# Minibinder variants against a bacterial MEKHLA domain-containing protein

Target sequence: MIANYNDAGLDLSYDPESYALMAESFEQSVGRSLTPEGQGAEWLYDQSPAVVLAHNTDADPRFIYANRAAQACFEYSWDEFITLPSRLSAEAPDRAERERLLNAVAANGFIADYRGLRIAKSGRRFYIENAIVWDLVDRSGCRRGQAATFDSWQDVQAD

Starting binder: EMDPDDMTPEELEAAFDRLYAEAQGMELTPNEARQLQTIRGLYRQYGKDDAPRLVRILRRFVAEVRAR

Backbone model:
């Protein structure tokens, strides 16, 4: 009866626990709200103009959240995103940018102005320069993943 | 103290585990406890390619906790 993948693949777009994990971790580390005053999970998913993504802590992390802006930007539906290894949506950062990420997240729980090359489902490459990446830590202090948000990008010109 | 860049993957894992256990034995503030868990998670996620950096980060963390 219980379908193992179906339980793991439930659409959690409005799930209050997923929202709380992202929003509380963001406020704790970044020091401001992830959403406008009076808004919550539904606004973050449906209305936010910013991409919001999260992945889990597996050895090969997979996405566990992508709002509608993320789905449009990367050209994956929710069902496609939650089966996607996060490494397939990005090129590896160079050594200096990885150093910046590790030091900042270790010290502060987040990095701002994170830069990187991203890859949409179609193969379209685009560059982000202003991403915030933050660790997802639940109320028990357990690390549950990592999230990113950004509101602008530039497509890379094909030669 | 050996430079993490000169360690094998097995030595790096052993060094990380020793430092983590040492940190767990310290009296940590709530923020330090969160930092320690972040460092452990970063090691799980990035340790394949970045273990030397993460060992250095954890060494610095332990040293800073001891110094206060």
């Amino acid at each position: 009866m219980i379908a193992n993948y179906n339980d793991a693949g439930l659409d959690l777009s409005y799930d209050p626990e997923s929202y709380a994990l992202m929003a509380e971790s963001f406020e704790q580390s970044v020091g401001r709200s992830l959403t406008p005053e009076g808004q919550g999970a539904e606004w973050l998913y449906d209305q936010s103009p910013a991409v919001v993504l999260a992945h889990n802590t597996d050895a090969d992390p997979r996405f566990i959240y992508a709002n509608r802006a993320a789905q449009a930007c990367f050209e994956y539906s929710w069902d496609e995103f939650i089966t996607l290894p996060s490494r397939l949506s990005a090129e590896a950062p160079d050594r200096a940018e990885r150093e910046r990420l590790l030091n900042a997240v270790a010290a502060n729980g987040f990095i701002a102005d994170y830069r990187g090359l991203r890859i949409a489902k179609s193969g379209r490459r685009f560059y982000i320069e202003n991403a915030i990446v933050w660790d997802l830590v639940d109320r028990s202090g357990c690390r549950r993943g990592q999230a990113a948000t950004f509101d602008s990008w530039q497509d890379v010109q094909a030669d | 103290e050996m430079d993490p860049d000169d360690m094998t993957p097995e030595e790096l894992e052993a060094a990380f585990d020793r430092l983590y256990a040492e940190a767990q034995g310290m009296e940590l503030t709530p923020n330090e406890a969160r930092q320690l868990q972040t460092i452990r998670g970063l090691y799980r996620q990035y340790g394949k390619d970045d273990a030397p950096r993460l060992v250095r980060i954890l060494r610095r963390f332990v040293a800073e906790v001891r110094a206060r």

All structures and changes in binding described here were computed, not measured.

## T38E

The first mutant replaced the binder's T38, which rested against the target's V105 and hydrogen-bonded to its D135. It came out far behind the starting design, the initial reference, in the prediction. No reliable bound arrangement emerged. A likely reason was that glutamate put a negative charge beside the target's D135, where a small hydroxyl group had been.

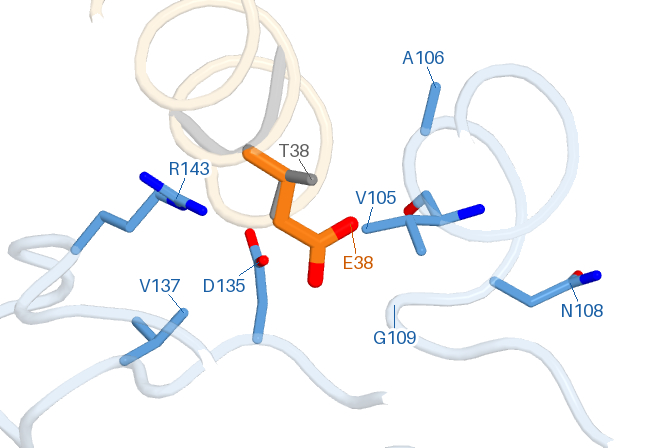
T38E overlaid on the reference pose near the target's V105, D135 and R143, with the old side chain gray, the new one orange and target residues blue. Only one of the repeated predictions is pictured each time, with dashes for its possible hydrogen bonds; some don't hold up in repeat predictions, and the text doesn't count them.

## Y46E and I57V

The binder's Y46 lay against the target's L101 and L102 and hydrogen-bonded to its Q146, while the binder's I57 touched the target's L102 and N103. Together, Y46E and I57V were predicted to destabilize the complex severely. The mutant could not be placed with confidence. Both swaps removed nonpolar surface around the target's L102, so either could have been responsible.

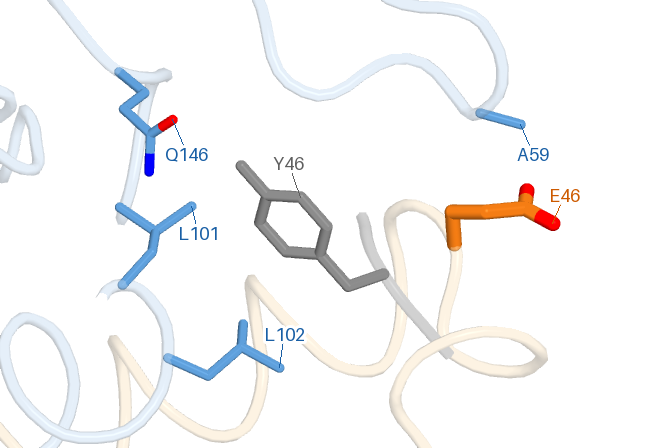
Y46E on the reference pose, with the target's L101, L102 and Q146.

## D50I and L54V

This mutant changed the binder's D50, which formed a salt bridge with the target's R98 and touched its L102, and the binder's L54, which only grazed that leucine. The prediction put it far behind the reference. Its position on the target was uncertain. Isoleucine cannot pair with arginine's charge, making the lost bridge a plausible cause, although valine at 54 may also have weakened the helix.

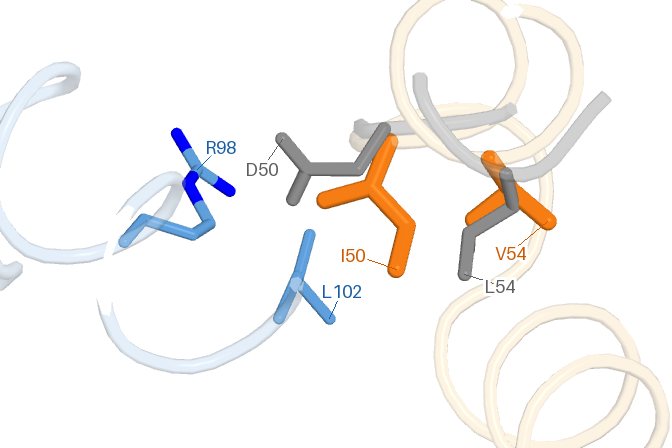
D50I and L54V beside the target's R98 and L102.

## Y46S and I57A

Two small residues replaced the binder's Y46 and I57, which between them had covered the target's L101, L102 and N103. A large destabilization was predicted, and no dependable pose was found. Serine and alanine probably left too little side chain to shield the target's leucines from water, though their separate effects were unknown.

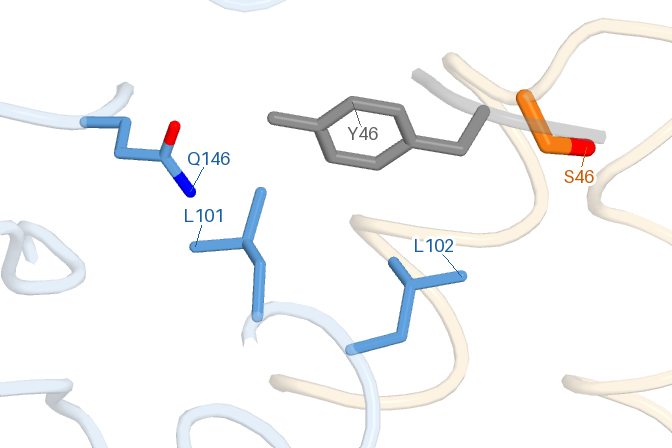
Y46S superimposed on the reference pose near the target's L101, L102 and Q146.

## R44E and D49P

The binder's R44 hydrogen-bonded to both the backbone and the side chain of the target's T57, whereas the binder's D49 had no lasting partner. With R44E and D49P, the design fell far behind in the prediction and had no well-defined bound position. Glutamate could not donate arginine's hydrogen bonds, and proline might have distorted the binding helix without touching the target at all.

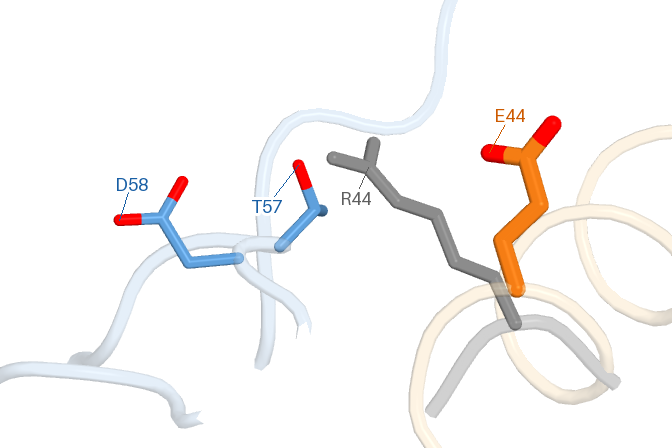
R44E laid onto the reference pose beside the target's T57 and D58.

## Q45M and D50E

These swaps altered the binder's Q45, which touched the target's P61 and hydrogen-bonded to its R143, and the binder's D50, the partner of the target's R98. The mutant came out about level in the prediction, so the starting design remained the reference.

M45 gave up the hydrogen bond but lay against the target's H55 and P61. E50 kept the salt bridge to the target's R98 and the contact with its L102. Position 50 thus seemed to accept either acid, and nonpolar contact at 45 may have offset the lost bond. Opposing effects of the two swaps could not be excluded.

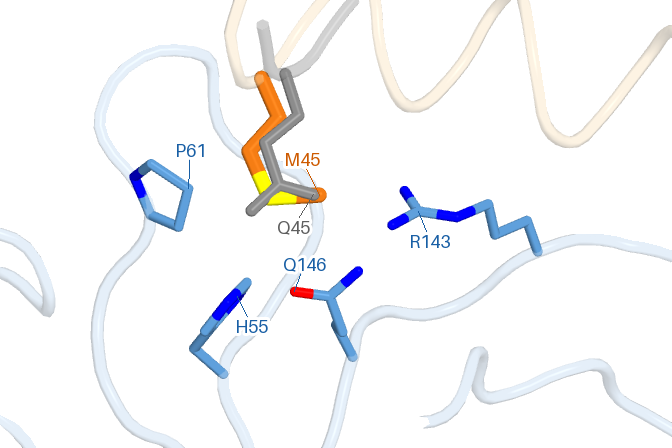
Q45M among the target's H55, P61, R143 and Q146.

## I39Y and I57W

Aromatic residues replaced the binder's I39, which sat on the target's A106, and the binder's I57, which met the target's L102 and N103. This pair was predicted to destabilize the complex greatly. No trustworthy arrangement was obtained. One or both rings may have been too bulky to let the binder's helix lie close to the target's.

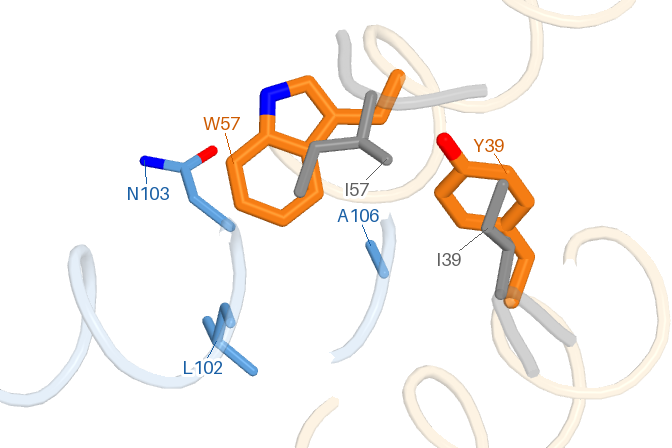
I57W and I39Y with the target's L102, N103 and A106.

## T38I and Y46S

In the reference, the binder's T38 hydrogen-bonded to the target's D135, and the binder's Y46 reached the target's L101, L102 and Q146. Swapping them for isoleucine and serine left the mutant far behind in the prediction, without a convincing pose. Isoleucine kept threonine's branching but lacked its hydroxyl, and serine lacked tyrosine's ring. Either loss could have mattered.

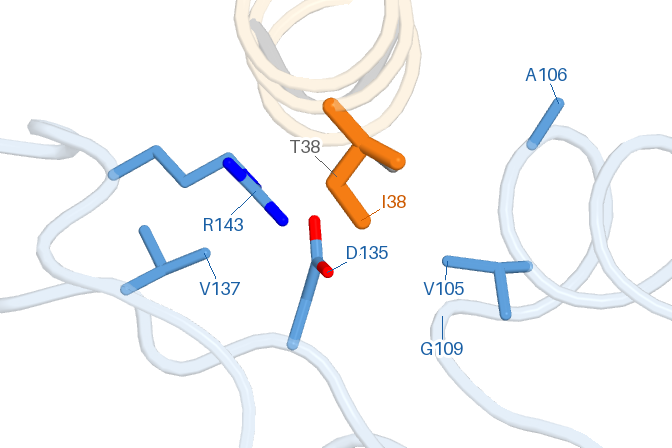
T38I on the reference pose, near the target's V105, A106 and D135.

## T38H and I57L

Histidine took the place of the binder's T38, next to the target's V105 and D135, and leucine that of the binder's I57, next to the target's L102 and N103. The predicted result was a much less stable complex, whose geometry remained unresolved. Leucine is as large and nonpolar as isoleucine, so any harm at 57 probably came from shape. A poorly fitting histidine could equally have explained the result.

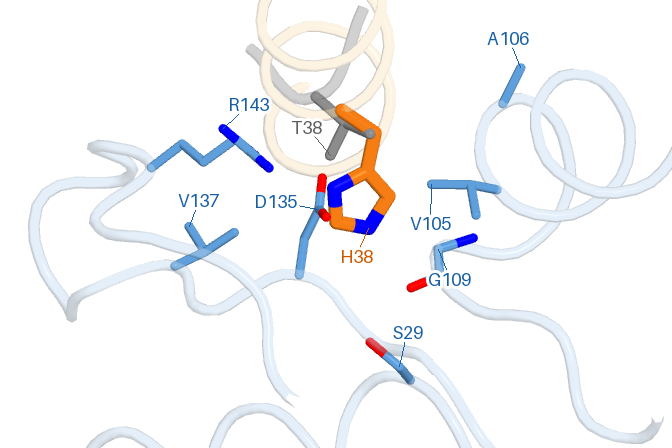
T38H with the target's V105, D135, V137 and R143.

## R60E

This single swap reversed the charge of the binder's R60, which only brushed the target's N103. The mutant came out ahead in the prediction and became the reference, carrying E60 into all later designs.

E60 made no persistent contact with the target, so direct contacts did not explain the gain. Longer-range electrostatics may have contributed, since the facing target helix carried R95 and R98, and the binder already had R53 and R56 nearby.

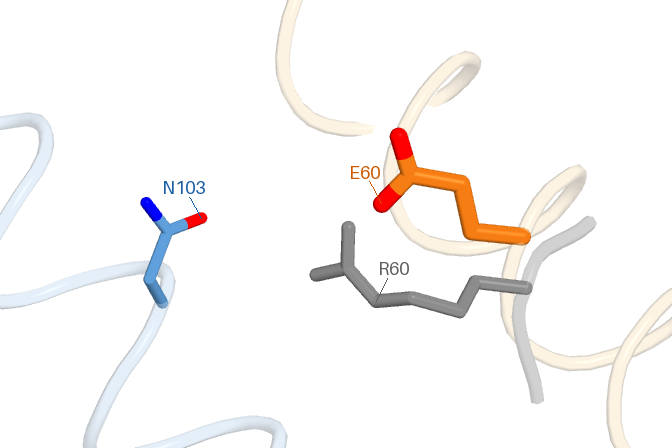
R60E near the target's N103.

## Y46Q and I57Q

In the new reference, the binder's Y46 touched the target's R98, L101 and L102, and the binder's I57 also leaned on that L102. Turning both into glutamine was predicted to destabilize the complex by a wide margin. The binder found no reliable placement. Glutamine is fairly long but polar, which suggested that reach alone was insufficient around the target's leucines.

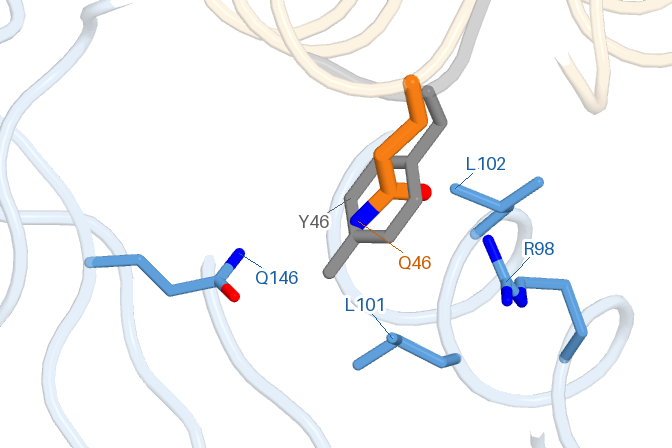
Y46Q overlaid on the reference pose with the target's R98, L101, L102 and Q146.

## Q45M and I57V

Here methionine replaced the binder's Q45, which hydrogen-bonded to the target's H55 and R143 and touched its P61. Valine shortened the binder's I57, which rested on the target's L102. The mutant finished far behind in the prediction, with no credible pose.

Because Q45M had been tolerated alongside D50E, suspicion fell on I57V, even though it removed just one carbon. That remained an inference, since both the accompanying swap and the reference differed.

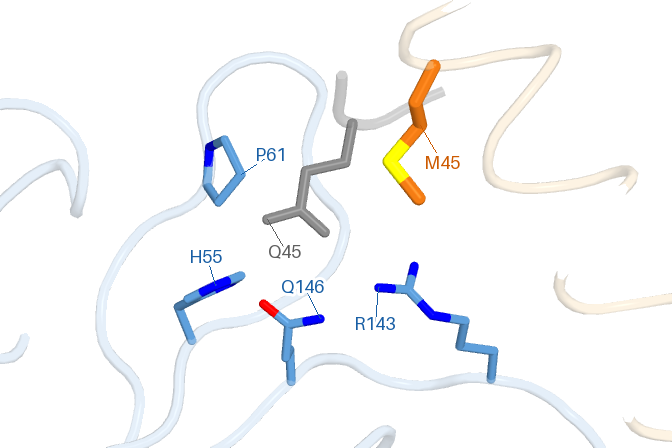
Q45M beside the target's H55, P61 and R143.

## D50V and I57H

The binder's D50 and I57 both touched the target's L102, and D50 also paired with the target's R98. Replacing them with valine and histidine was predicted to be strongly destabilizing. New contacts could not be assigned with confidence. The mutant had lost an acid opposite an arginine and gained a polar ring opposite a leucine, and either mismatch might have sufficed.

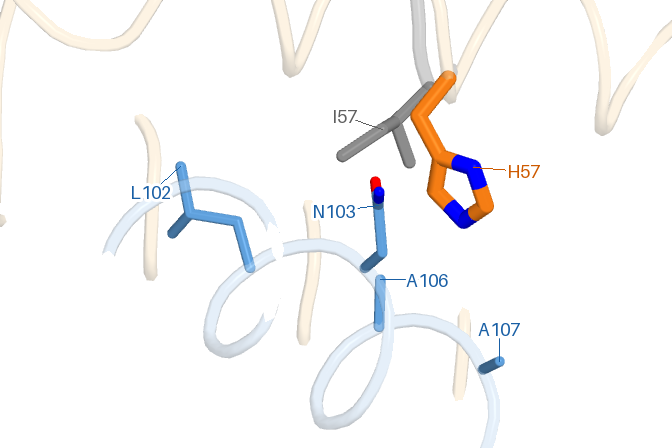
I57H placed on the reference pose near the target's L102, N103 and A106.

## R44Q and R53V

This mutant removed two binder arginines: R44, which hydrogen-bonded to the backbone of the target's T57, and R53, which formed a salt bridge with the target's E99. The swaps were predicted to stabilize the complex, and both passed into the new reference.

Q44 had no regular partner, while V53 still touched the target's E99. Elsewhere, the binder's D5 gained a salt bridge to the target's R95, and the binder's Q45 reached the target's T57 and hydrogen-bonded to its N56 backbone. The binder's T38 lost its bond to the target's D135, and the binder's Y46 came away from the target's L101 and L102.

R53 had been close to the target's R95 in the starting design, so removing its charge may have eased repulsion and let the binder settle differently. Neither swap was tested alone.

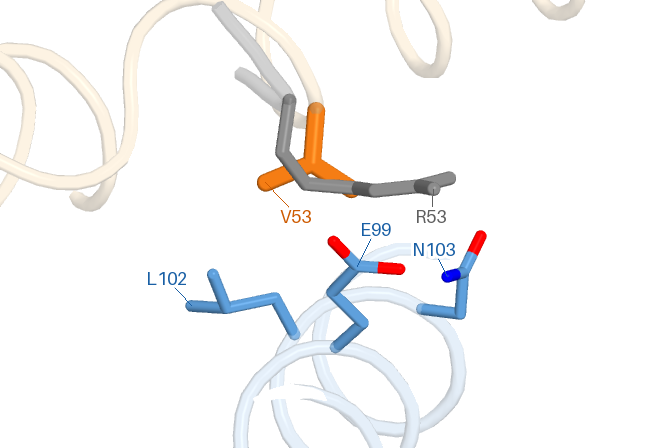
R53V with the target's E99, L102 and N103.

## T38Y and D50Y

Tyrosines replaced the binder's T38, now touching only the target's V105, and the binder's D50, still against the target's R98 and L102. In the prediction, this mutant trailed far behind the reference.

Y38 nevertheless spread over the target's V105, A106, D135, V137 and R143, hydrogen-bonding to D135 and the V105 backbone. Y50 lay along the target's R95, R98, E99 and L102. However, the salt bridges to the target's R98 and R95 disappeared, and the binder's Q35 shifted its hydrogen bond from the target's A107 backbone to that of A106. Broader contact apparently could not make up for lost charge pairing or an altered fit.

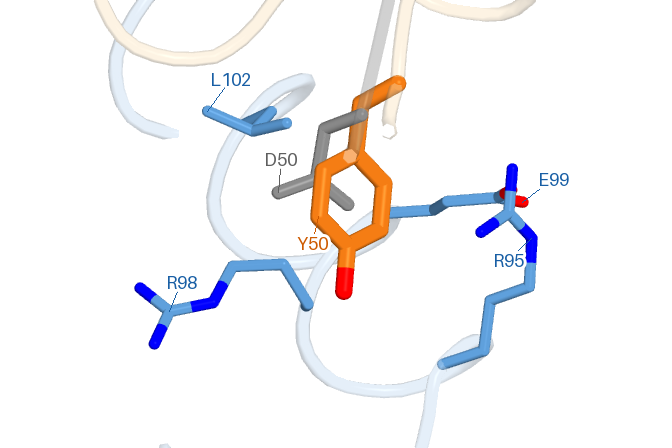
D50Y among the target's R95, R98, E99 and L102.

## Q35M and D50Q

The binder's Q35 hydrogen-bonded to the backbone of the target's A107, and the binder's D50 bridged to the target's R98. Q35M with D50Q was predicted to destabilize the complex heavily.

M35 still touched the target's A107, and Q50 its R98 and L102, but the hydrogen bond and salt bridge were gone. The binder's Y46 and L54 gained contact with the target's L102 without rescuing the design. The polar interactions therefore seemed more valuable than simple contact, though their shares could not be separated.

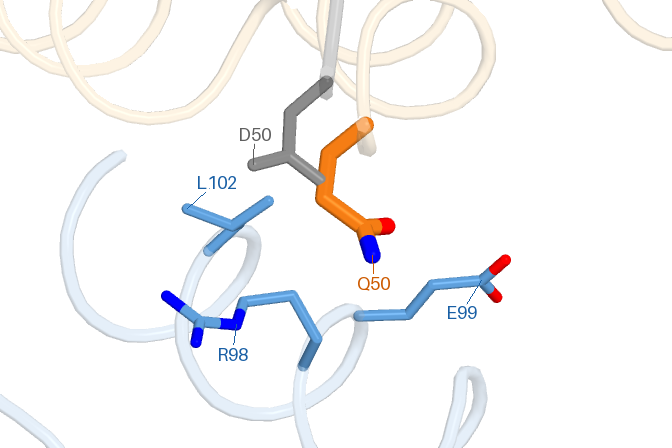
D50Q next to the target's R98, E99 and L102.

## E1M and Q44R

Methionine replaced E1 in the binder's N-terminal loop, and the binder's Q44 reverted to arginine. Neither old residue had a lasting contact with the target. The mutant came out ahead in the prediction and became the reference.

Neither new residue engaged the target consistently, although the binder's R34 gained a hydrogen bond to the backbone of the target's A107. The contacts did not reveal which swap helped or why. The reversion did suggest that R53V had mattered more than R44Q in the earlier gain.

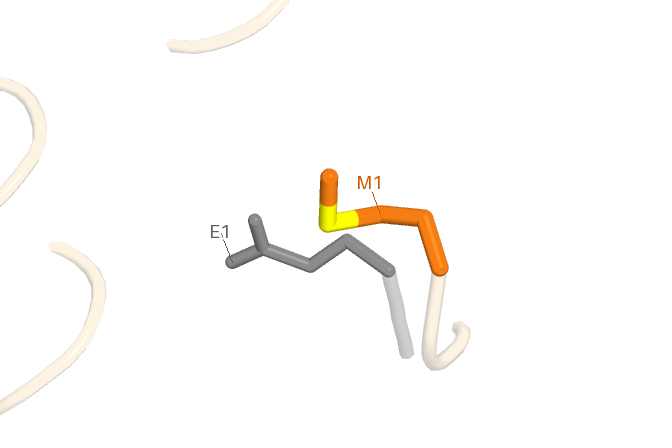
E1M, with no target residue close enough to be drawn.

## The final design: E1M, R53V and R60E

The last reference was the best design overall and came out far ahead of the start in the prediction, with a confidently modelled interface.

Final binder: MMDPDDMTPEELEAAFDRLYAEAQGMELTPNEARQLQTIRGLYRQYGKDDAPVLVRILREFVAEVRAR

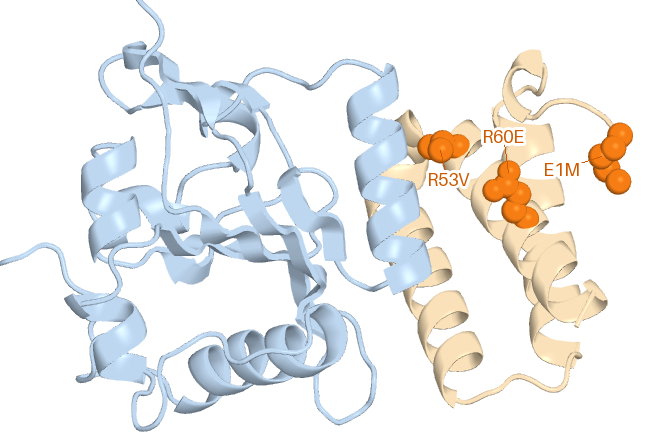
The whole final complex, with the target pale blue, the binder pale orange and side chains that differ from the start as orange spheres.

## What the predictions favored

The predictions favored a binder helix with medium-sized aliphatic side chains against the target's L102, V105 and A106, supplied by I39, L42 and I57. L42 was never varied. Every mutant that changed I57 fell far behind, though each carried a second swap. The same held for the binder's Y46, despite its lack of a steady contact in the final model.

Around this patch, the favored binder had an acid at 50 for the target's R98, D5 within reach of the target's R95, and a small threonine at 38 against the target's V105. Its R34 and Q35 hydrogen-bonded to the target's A107 backbone. Its Q45 bonded to the target's R143 and the backbone of N56 and D58, although methionine was tolerated there in one pairing. Designs with valine at 53 and glutamate at 60 were preferred to those with arginines there.

The predictions argued against removing the binder's negative charge at 50, shrinking its nonpolar contacts or making them polar, and, less directly, putting proline in the helix. Mutants with new rings at binder positions 38, 39, 50 or 57 all came out far behind, even when those rings touched more of the target.